Designing a nanobody against a bacterial GIY-YIG domain-containing protein

Target, possibly a single domain of the protein: MNSYFVYIVRCSDEAYYTGITNDIDRRISEHNFGIDSKCFTFKRRPVELVYSEYFSNVKDAISMEKRIKGWTRKKKEALIKGDFEELVRLSKKGSHTSTGSV

Starting nanobody, numbered sequentially along the chain: QVQLQESGGGLVQAGGSLRLSCVASGREPDRDVNVWFRQAPGKERKFVAAIKGEKTGYAESVKGRFTISRDNAKNTVHLQMNSLKPEDTAVYYCHSFDLITNEFYWGKGTQVTVSS

Computed backbone of the complex, before any changes:
Amino acid sequence: MNSYFVYIVRCSDEAYYTGITNDIDRRISEHNFGIDSKCFTFKRRPVELVYSEYFSNVKDAISMEKRIKGWTRKKKEALIKGDFEELVRLSKKGSHTSTGSV
Amino acid sequence: QVQLQESGGGLVQAGGSLRLSCVASGREPDRDVNVWFRQAPGKERKFVAAIKGEKTGYAESVKGRFTISRDNAKNTVHLQMNSLKPEDTAVYYCHSFDLITNEFYWGKGTQVTVSS
């Protein structure tokens, strides 16, 4: 059974990169060794892990990765800090009204 | 159908304790940001505490007195409220926010009244 992690690294230029992996330690090492010269992080090494979250459902992990990639820097930083009041507040700007569906 | 059901409110003397529960049906329990808010008469709804996965956050006014927790097996979020003060008197609302869909849900609220 594979584990799925969504993670954020802080790059050397303070940019954030969001990814998905089944092995956090391996992936961070790959980023820092520069195994993929086309990766966003290649010219921005070293990178530091600043957030990770386990998902049992790969579809949820992929969806969350896509959402975080589109977030503002403020919203990413709220998630990284665990500032959930701010995170929810920022997420409700332009958010959908709840449907209450099952 | 997603429903949030609060329980555990009531009347308690200052210095006492209450444990609020929020049962969420129709939600994945470990995915959402689960939040307790409270609203005193004539005031805005204010943040109390939140939990996402194993991470928690608290309003400054309740740190050290309140503890939020989650029982994933029962799909339930709890708020343990110790050392209650009259200022804690409010309607307490369970709130769930799905960061993937930006959907959010509110419970109907449970009254907490702390007498001196």

Every structure here is computed, and every statement about binding is inferred from those structures, with nothing measured.

1. With glutamine in place of the nanobody's Ile100 and aspartate in place of Phe104, predicted affinity falls sharply relative to the template, meaning the best design so far. These CDR3 residues normally supply nonpolar contact: Ile100 against the target's Ser63 and Met64, and Phe104 against its Lys92, Thr97 and Ser98. Polar replacements plausibly weaken that contact, but the mutant cannot be placed reliably on the target. The starting design remains the template.

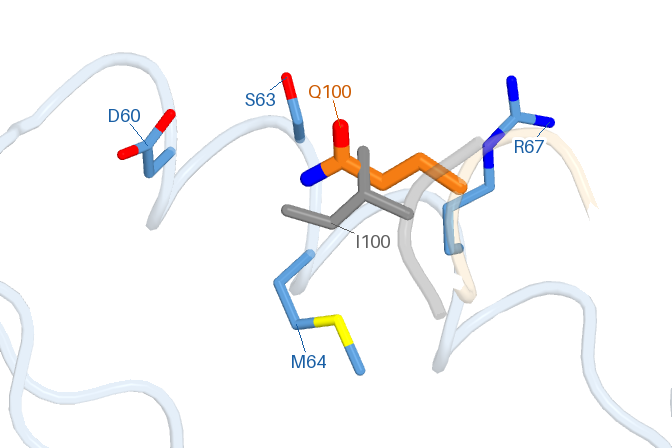
Glutamine in place of Ile100 near the target's Ser63, Met64 and Arg67, with the old side chain gray, the new one orange and target residues blue. In every panel, a dashed line is a polar contact in that particular model; the description keeps to bonds found in a majority of the models.

2. Asparagine in place of Arg31, with histidine in place of Asn102, is predicted to impair binding severely. In the template, Arg31 of CDR1 forms a salt bridge with the target's Asp60, while Asn102 of CDR3 only grazes the surface. Asparagine lacks the charge for that bridge, but the modelled complex is too uncertain to show which swap matters. Neither is kept.

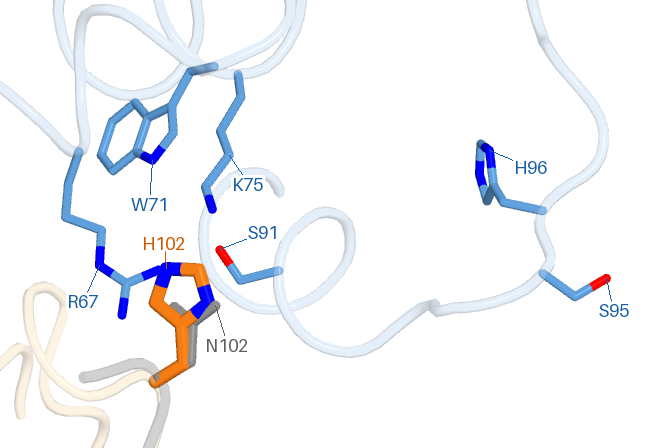
Histidine in place of Asn102, with the target's Lys75, Ser91 and Ser95.

3. Tryptophan in place of Phe97 and arginine in place of Ile100 are together expected to reduce affinity. The larger ring at CDR3 position 97 keeps the target's Val88 and Ser91 and trades Lys92 for Leu87. The nanobody shifts: Arg100 pairs with the target's Asp60, Arg31 loses that partner, and Val33 leaves the target's Phe84 and Val88. The new salt bridge thus merely replaces an old one, and the template stays.

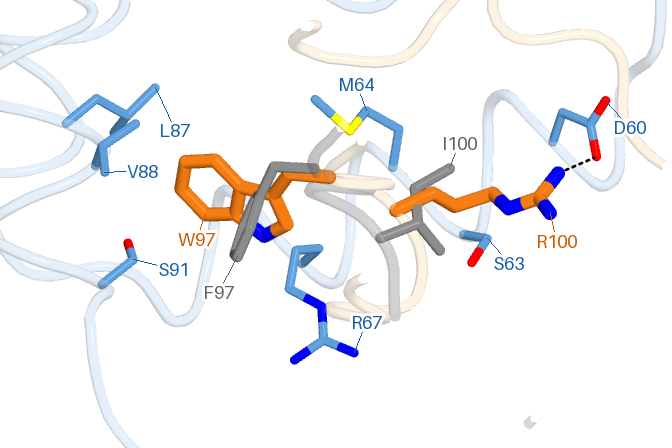
Tryptophan in place of Phe97 and arginine in place of Ile100, with the target's Asp60, Met64, Leu87 and Val88.

4. A mutant with asparagine in place of Gly53, glutamine in place of Gly57 and threonine in place of Ile100 is predicted to bind more tightly. In CDR2, Gly57 hardly reached the target, whereas Gln57 hydrogen-bonds to its Asp83 and to the backbone of Phe84 and Glu85. Asn53 just brushes the target's Glu53, and Thr100 keeps Met64 but loses Ser63. The glutamine's bonds are the likeliest gain, though no swap is isolated. This mutant becomes the template.

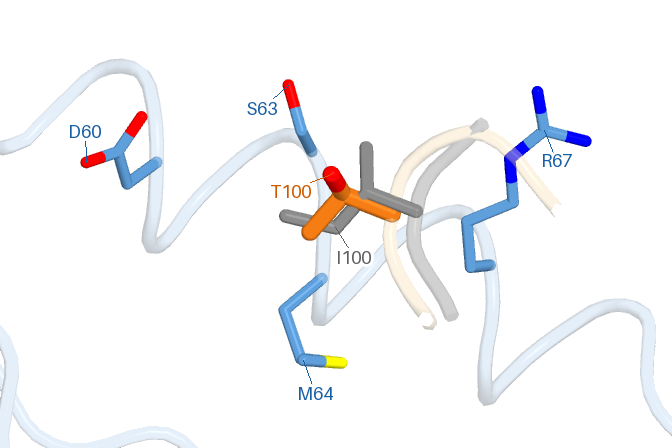
Threonine in place of Ile100, with the target's Ser63, Met64 and Arg67.

5. Glutamate in place of Phe97, alanine in place of Leu99 and valine in place of Thr101 give what is expected to be a much weaker binder. Leu99 of CDR3 nestles among the target's Met64, Trp71 and Leu87; of these, alanine reaches only Trp71. Glu97 hydrogen-bonds to the target's Ser91 but abandons Val88, and position 101 contributes little either way. Lost hydrophobic contact probably explains the drop, and the mutant is set aside.

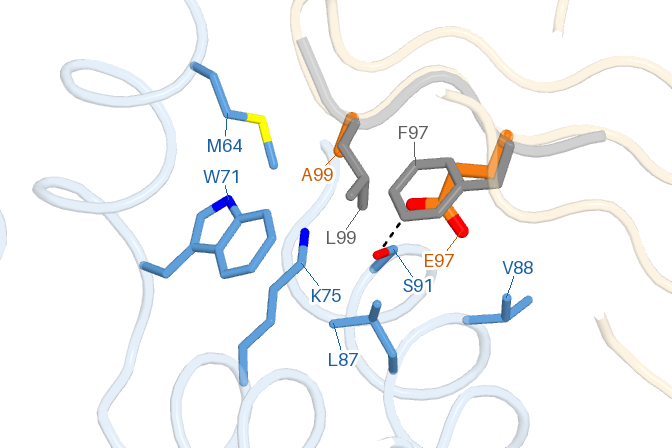
Glutamate in place of Phe97 and alanine in place of Leu99, with the target's Met64, Trp71, Val88 and Ser91.

6. Predicted affinity is essentially unchanged by leucine in place of Val33, glycine in place of Asn53 and histidine in place of Phe104. In CDR1, Leu33 adds the target's Val88 to its contact with Phe84, while His104 only skims the patch that phenylalanine covered. Gains and losses may cancel, and Asn53, with its faint contact, seems dispensable. The template is retained.

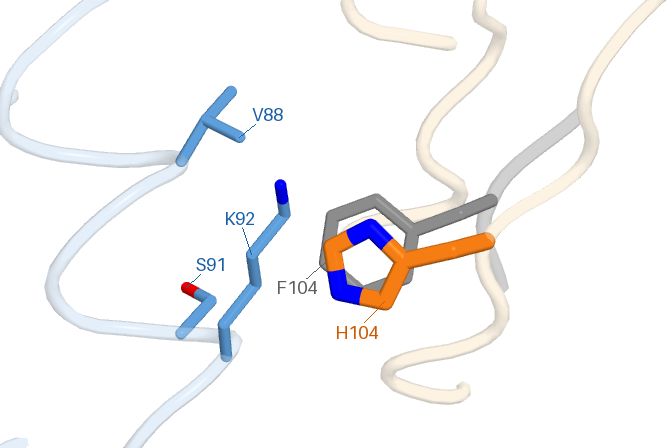
Histidine in place of Phe104, with the target's Val88, Ser91 and Lys92.

7. Leucine in place of Val33, now with aspartate in place of Asn102, leaves predicted binding about level. Leu33 lies against the target's Phe84, as valine does. Asp102 gains a salt bridge with the target's Arg67, but Phe97 loses Val88. Exposed ion pairs often repay little more than the cost of shedding water, which may apply here. Neither swap is adopted.

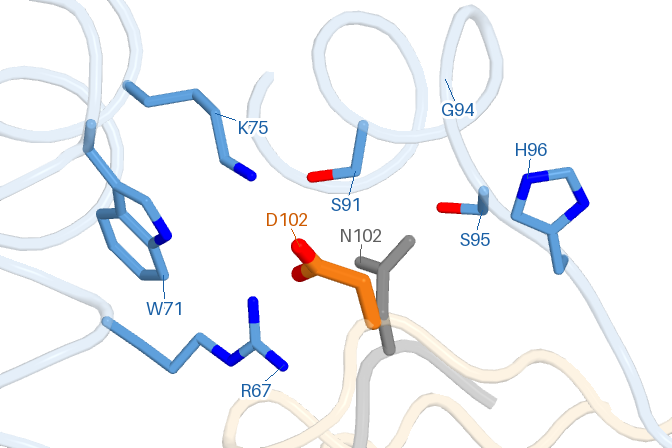
Aspartate in place of Asn102, with the target's Arg67, Trp71 and Lys75.

8. With serine in place of Gln57 and tyrosine in place of Asn102, the nanobody is predicted to bind more weakly. Tyr102 makes new contacts, including hydrogen bonds to the target's Trp71 and Lys75. Serine, however, appears too short to reproduce the glutamine's bonds around the target's Asp83. That loss may outweigh whatever tyrosine adds, and the template stands.

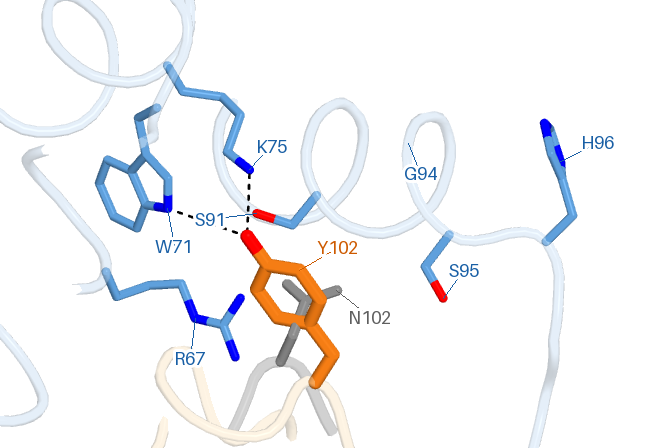
Tyrosine in place of Asn102, with the target's Arg67, Trp71, Lys75 and Ser95.

9. Arginine in place of Lys55, together with serine in place of Thr101, is expected to enhance affinity. Like lysine, Arg55 of CDR2 rests against the target's Phe84, but its guanidinium group also hydrogen-bonds to the backbone of Leu79 and Ile80, near a helix end where carbonyls are typically available. Arg31 also gains a salt bridge to the target's Glu53. Position 101 remains peripheral, so arginine is the more plausible contributor. Both swaps enter the template.

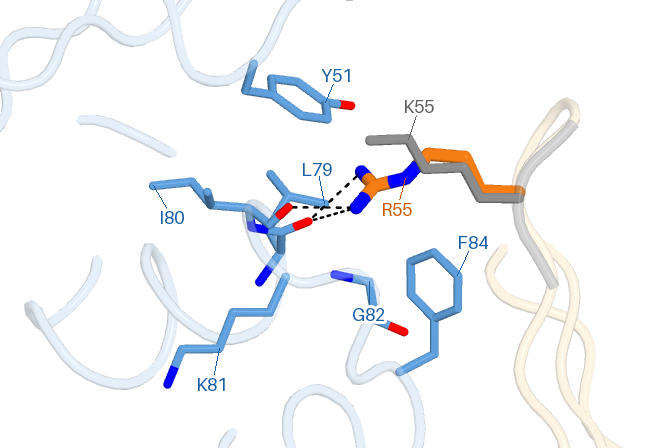
Arginine in place of Lys55, with the target's Leu79, Ile80 and Phe84.

10. Predicted affinity falls with isoleucine in place of Arg31, isoleucine in place of Val33 and threonine in place of Phe104. Ile31 gives up the salt bridge to the target's Glu53, keeping Phe55 and adding Met64. Ile33 touches the same residues as valine, while Thr104 retains the target's Lys92 but loses Ser91. The missing charge or the missing ring could be responsible, and the mutant is dropped.

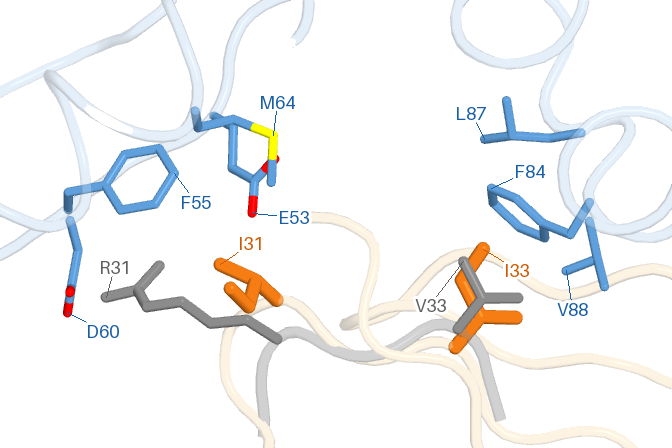
Isoleucine in place of both Arg31 and Val33, with the target's Glu53, Phe55, Phe84 and Val88.

11. Glutamine in place of both Leu99 and Asn102 is predicted to impair binding. Gln99 still meets the target's Met64 and Trp71 but loses Leu87, and neighbouring Thr100 slips off Met64. A polar amide probably suits this hydrophobic patch poorly, despite the hydrogen bond that Gln102 gains to the target's Lys75. The template does not change.

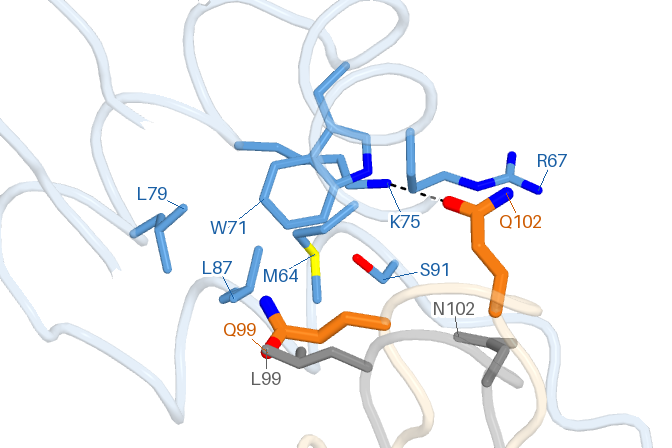
Glutamine in place of both Leu99 and Asn102, with the target's Met64, Trp71, Lys75 and Leu87.

12. Tyrosine in place of Phe97 and isoleucine in place of Thr100 yield what is expected to be a stronger binder. Tyrosine preserves the ring's contact with the target's Val88 and Ser91 and adds a hydrogen bond to Ser91. Isoleucine, the original residue at 100, extends beyond the target's Met64 to Asp60 and Ser63. Either could help, even though Leu99 loses the target's Leu87. Both are carried forward in the new template.

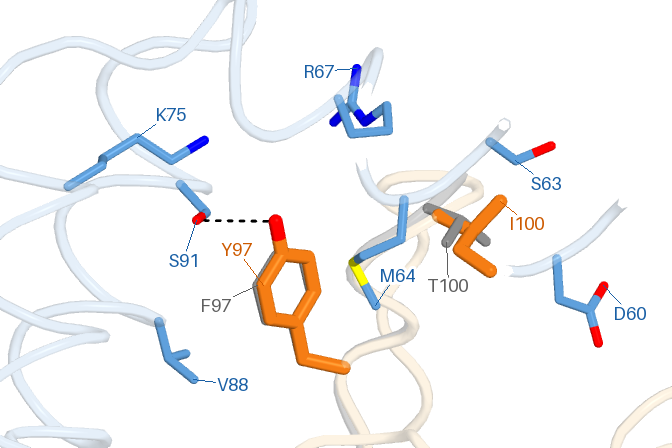
Tyrosine in place of Phe97 and isoleucine in place of Thr100, with the target's Ser63, Met64, Val88 and Ser91.

13. Glycine in place of Arg31 and leucine in place of Ile100 make little difference to predicted affinity. Leucine reproduces the isoleucine's contacts, including the bond from its backbone to the target's Arg67. Glycine forfeits the target's Phe55 and the salt bridge with Asp60. Arg31 therefore seems less important than its contacts suggest, so its removal alone may not explain mutants 2 and 10. The template is kept.

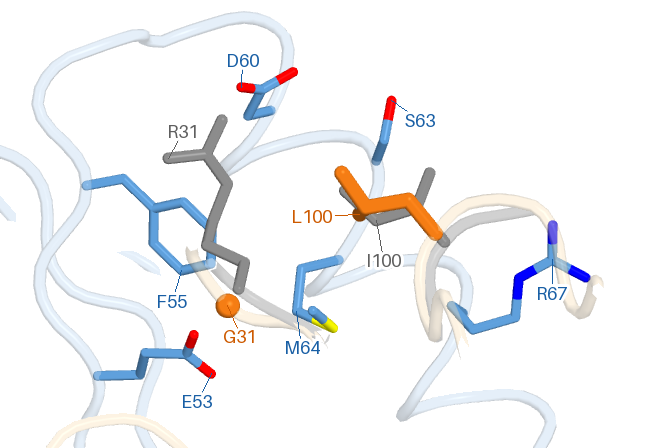
Glycine in place of Arg31 and leucine in place of Ile100, with the target's Phe55, Asp60 and Met64.

14. A mutant with lysine in place of Gln57 and isoleucine in place of Leu99 is expected to bind about as well as the template. Lysine exchanges the glutamine's hydrogen bonds for a salt bridge with the target's Asp83. Isoleucine keeps the target's Met64 and Trp71 and also leans on Arg67. Each seems a workable substitute, but neither is taken up.

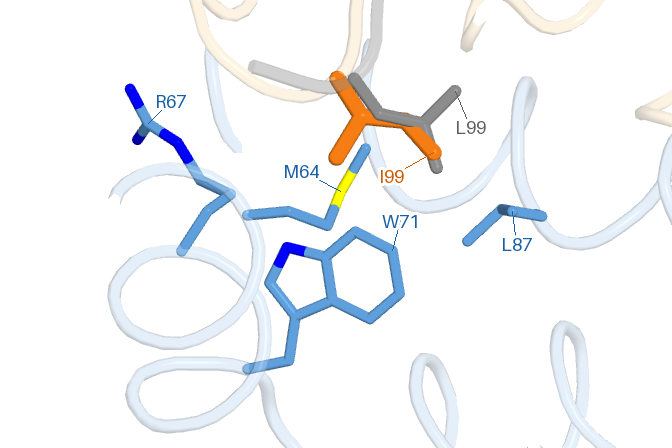
Isoleucine in place of Leu99, with the target's Met64, Arg67 and Trp71.

15. Tyrosine in place of both Leu99 and Phe104 is expected to reduce affinity greatly. Tyr99 stays against the target's Met64 and Trp71 and hydrogen-bonds to Glu53, but its backbone no longer bonds to Arg67. Tyr104 keeps the target's Lys92 while losing Val88 and Ser91. A bulky ring at 99 may unseat the loop, and the template remains.

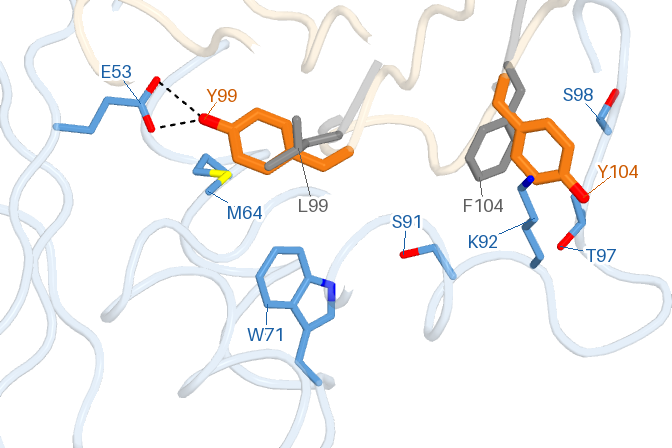
Tyrosine in place of both Leu99 and Phe104, with the target's Glu53, Met64, Trp71 and Lys92.

16. Predicted affinity drops steeply with arginine in place of Val33 and phenylalanine in place of Leu99. Valine sits against the target's nonpolar Phe84 and Val88, an unpromising setting for a long, charged side chain, and phenylalanine again enlarges position 99. No trustworthy binding arrangement emerges, so these explanations are tentative. The mutant is discarded.

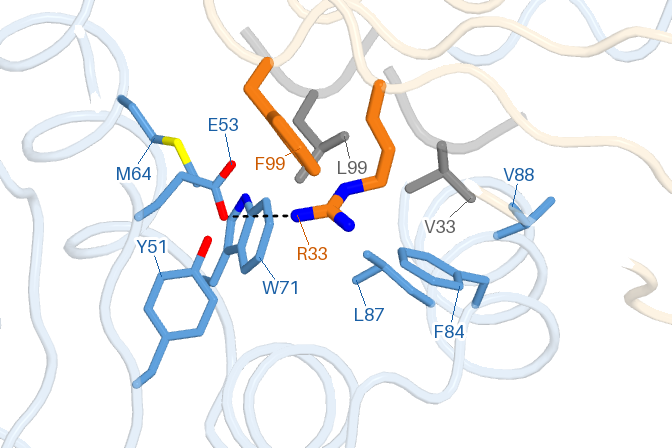
Arginine in place of Val33 and phenylalanine in place of Leu99, with the target's Met64, Trp71, Phe84 and Val88.

17. With leucine in place of Arg55, lysine in place of Tyr97 and phenylalanine in place of Leu99, the nanobody is predicted to bind far more weakly. Leu55 keeps the target's Phe84 but cannot hydrogen-bond to the nearby backbone, and Lys97 makes only glancing contact with the target's Val88 and Ser91. Phe99 actually touches more of the target than leucine does, so the losses at 55 and 97 are the clearer explanation. The template holds.

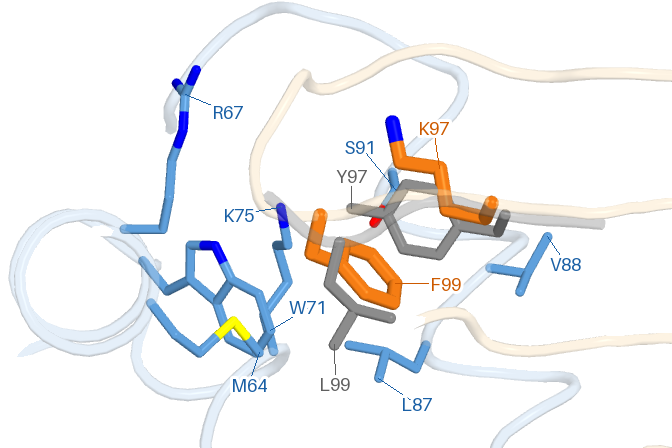
Lysine in place of Tyr97 and phenylalanine in place of Leu99, with the target's Met64, Trp71, Val88 and Ser91.

18. Methionine in place of Arg55 and valine in place of Ile100 are predicted to impair binding. Methionine preserves contact with the target's Phe84 but loses the backbone bonds at Leu79 and Ile80. The shorter valine keeps the target's Met64 and gives up Asp60 and Ser63. Both losses could contribute, and neither swap is retained.

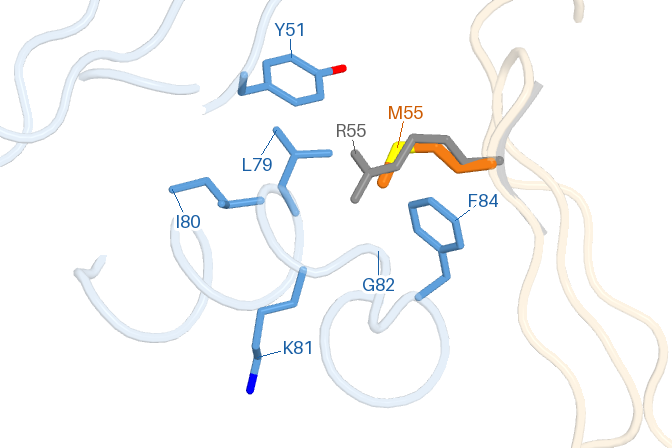
Methionine in place of Arg55, with the target's Leu79, Ile80 and Phe84.

19. Lysine in place of Arg55, with aspartate in place of Leu99, is expected to make a much weaker binder. Lysine also misses the target's backbone at Leu79 and Ile80, so positive charge alone does not reproduce arginine's bonds. Asp99 brings a carboxylate against the target's Met64 and Trp71, probably at a high desolvation cost, and loses the backbone bond to Arg67. The template is unchanged.

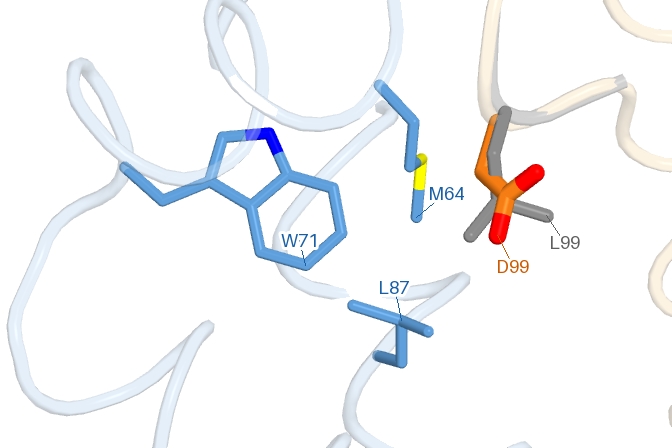
Aspartate in place of Leu99, with the target's Met64, Trp71 and Leu87.

The best design is mutant 12, which is predicted to bind far more tightly than the starting nanobody and has a confidently modelled interface. It carries Asn53, Arg55, Gln57, Tyr97 and Ser101, with position 100 back at isoleucine.

Final nanobody: QVQLQESGGGLVQAGGSLRLSCVASGREPDRDVNVWFRQAPGKERKFVAAIKNERTQYAESVKGRFTISRDNAKNTVHLQMNSLKPEDTAVYYCHSYDLISNEFYWGKGTQVTVSS

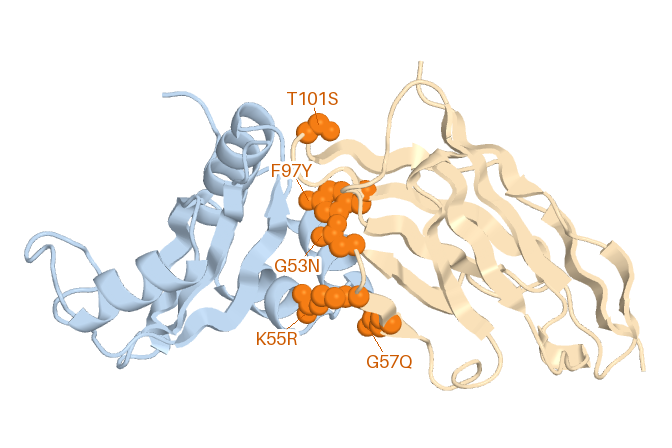
The whole final complex, with the target pale blue, the nanobody pale orange and side chains that differ from the start as orange spheres.

For this target, the predictions favor hydrophobic contact with its helices, edged by well-placed hydrogen bonds. Because the swaps come in groups, each preference is an inference. In CDR3, they favor a medium aliphatic residue, leucine or isoleucine, at 99 against the target's Met64 and Trp71, and again at 100 against Ser63 and Met64, with the loop's backbone bonded to Arg67. Position 97 suits tyrosine, which covers the target's Val88 and hydrogen-bonds to Ser91. Position 104 suits phenylalanine beside the target's Lys92, though histidine seems tolerated.

Around the target's Phe84, the predictions favor valine or leucine at nanobody position 33, arginine at 55 to reach the backbone of Leu79 and Ile80, and glutamine or lysine at 57 to engage Asp83. They disfavor mutants with charge at 33, 97 or 99, with a tiny, polar or aromatic residue at 99, or without Arg55's hydrogen bonds. Salt bridges from position 31 appear optional, and extra contacts from 102 bring no predicted gain in the combinations tried.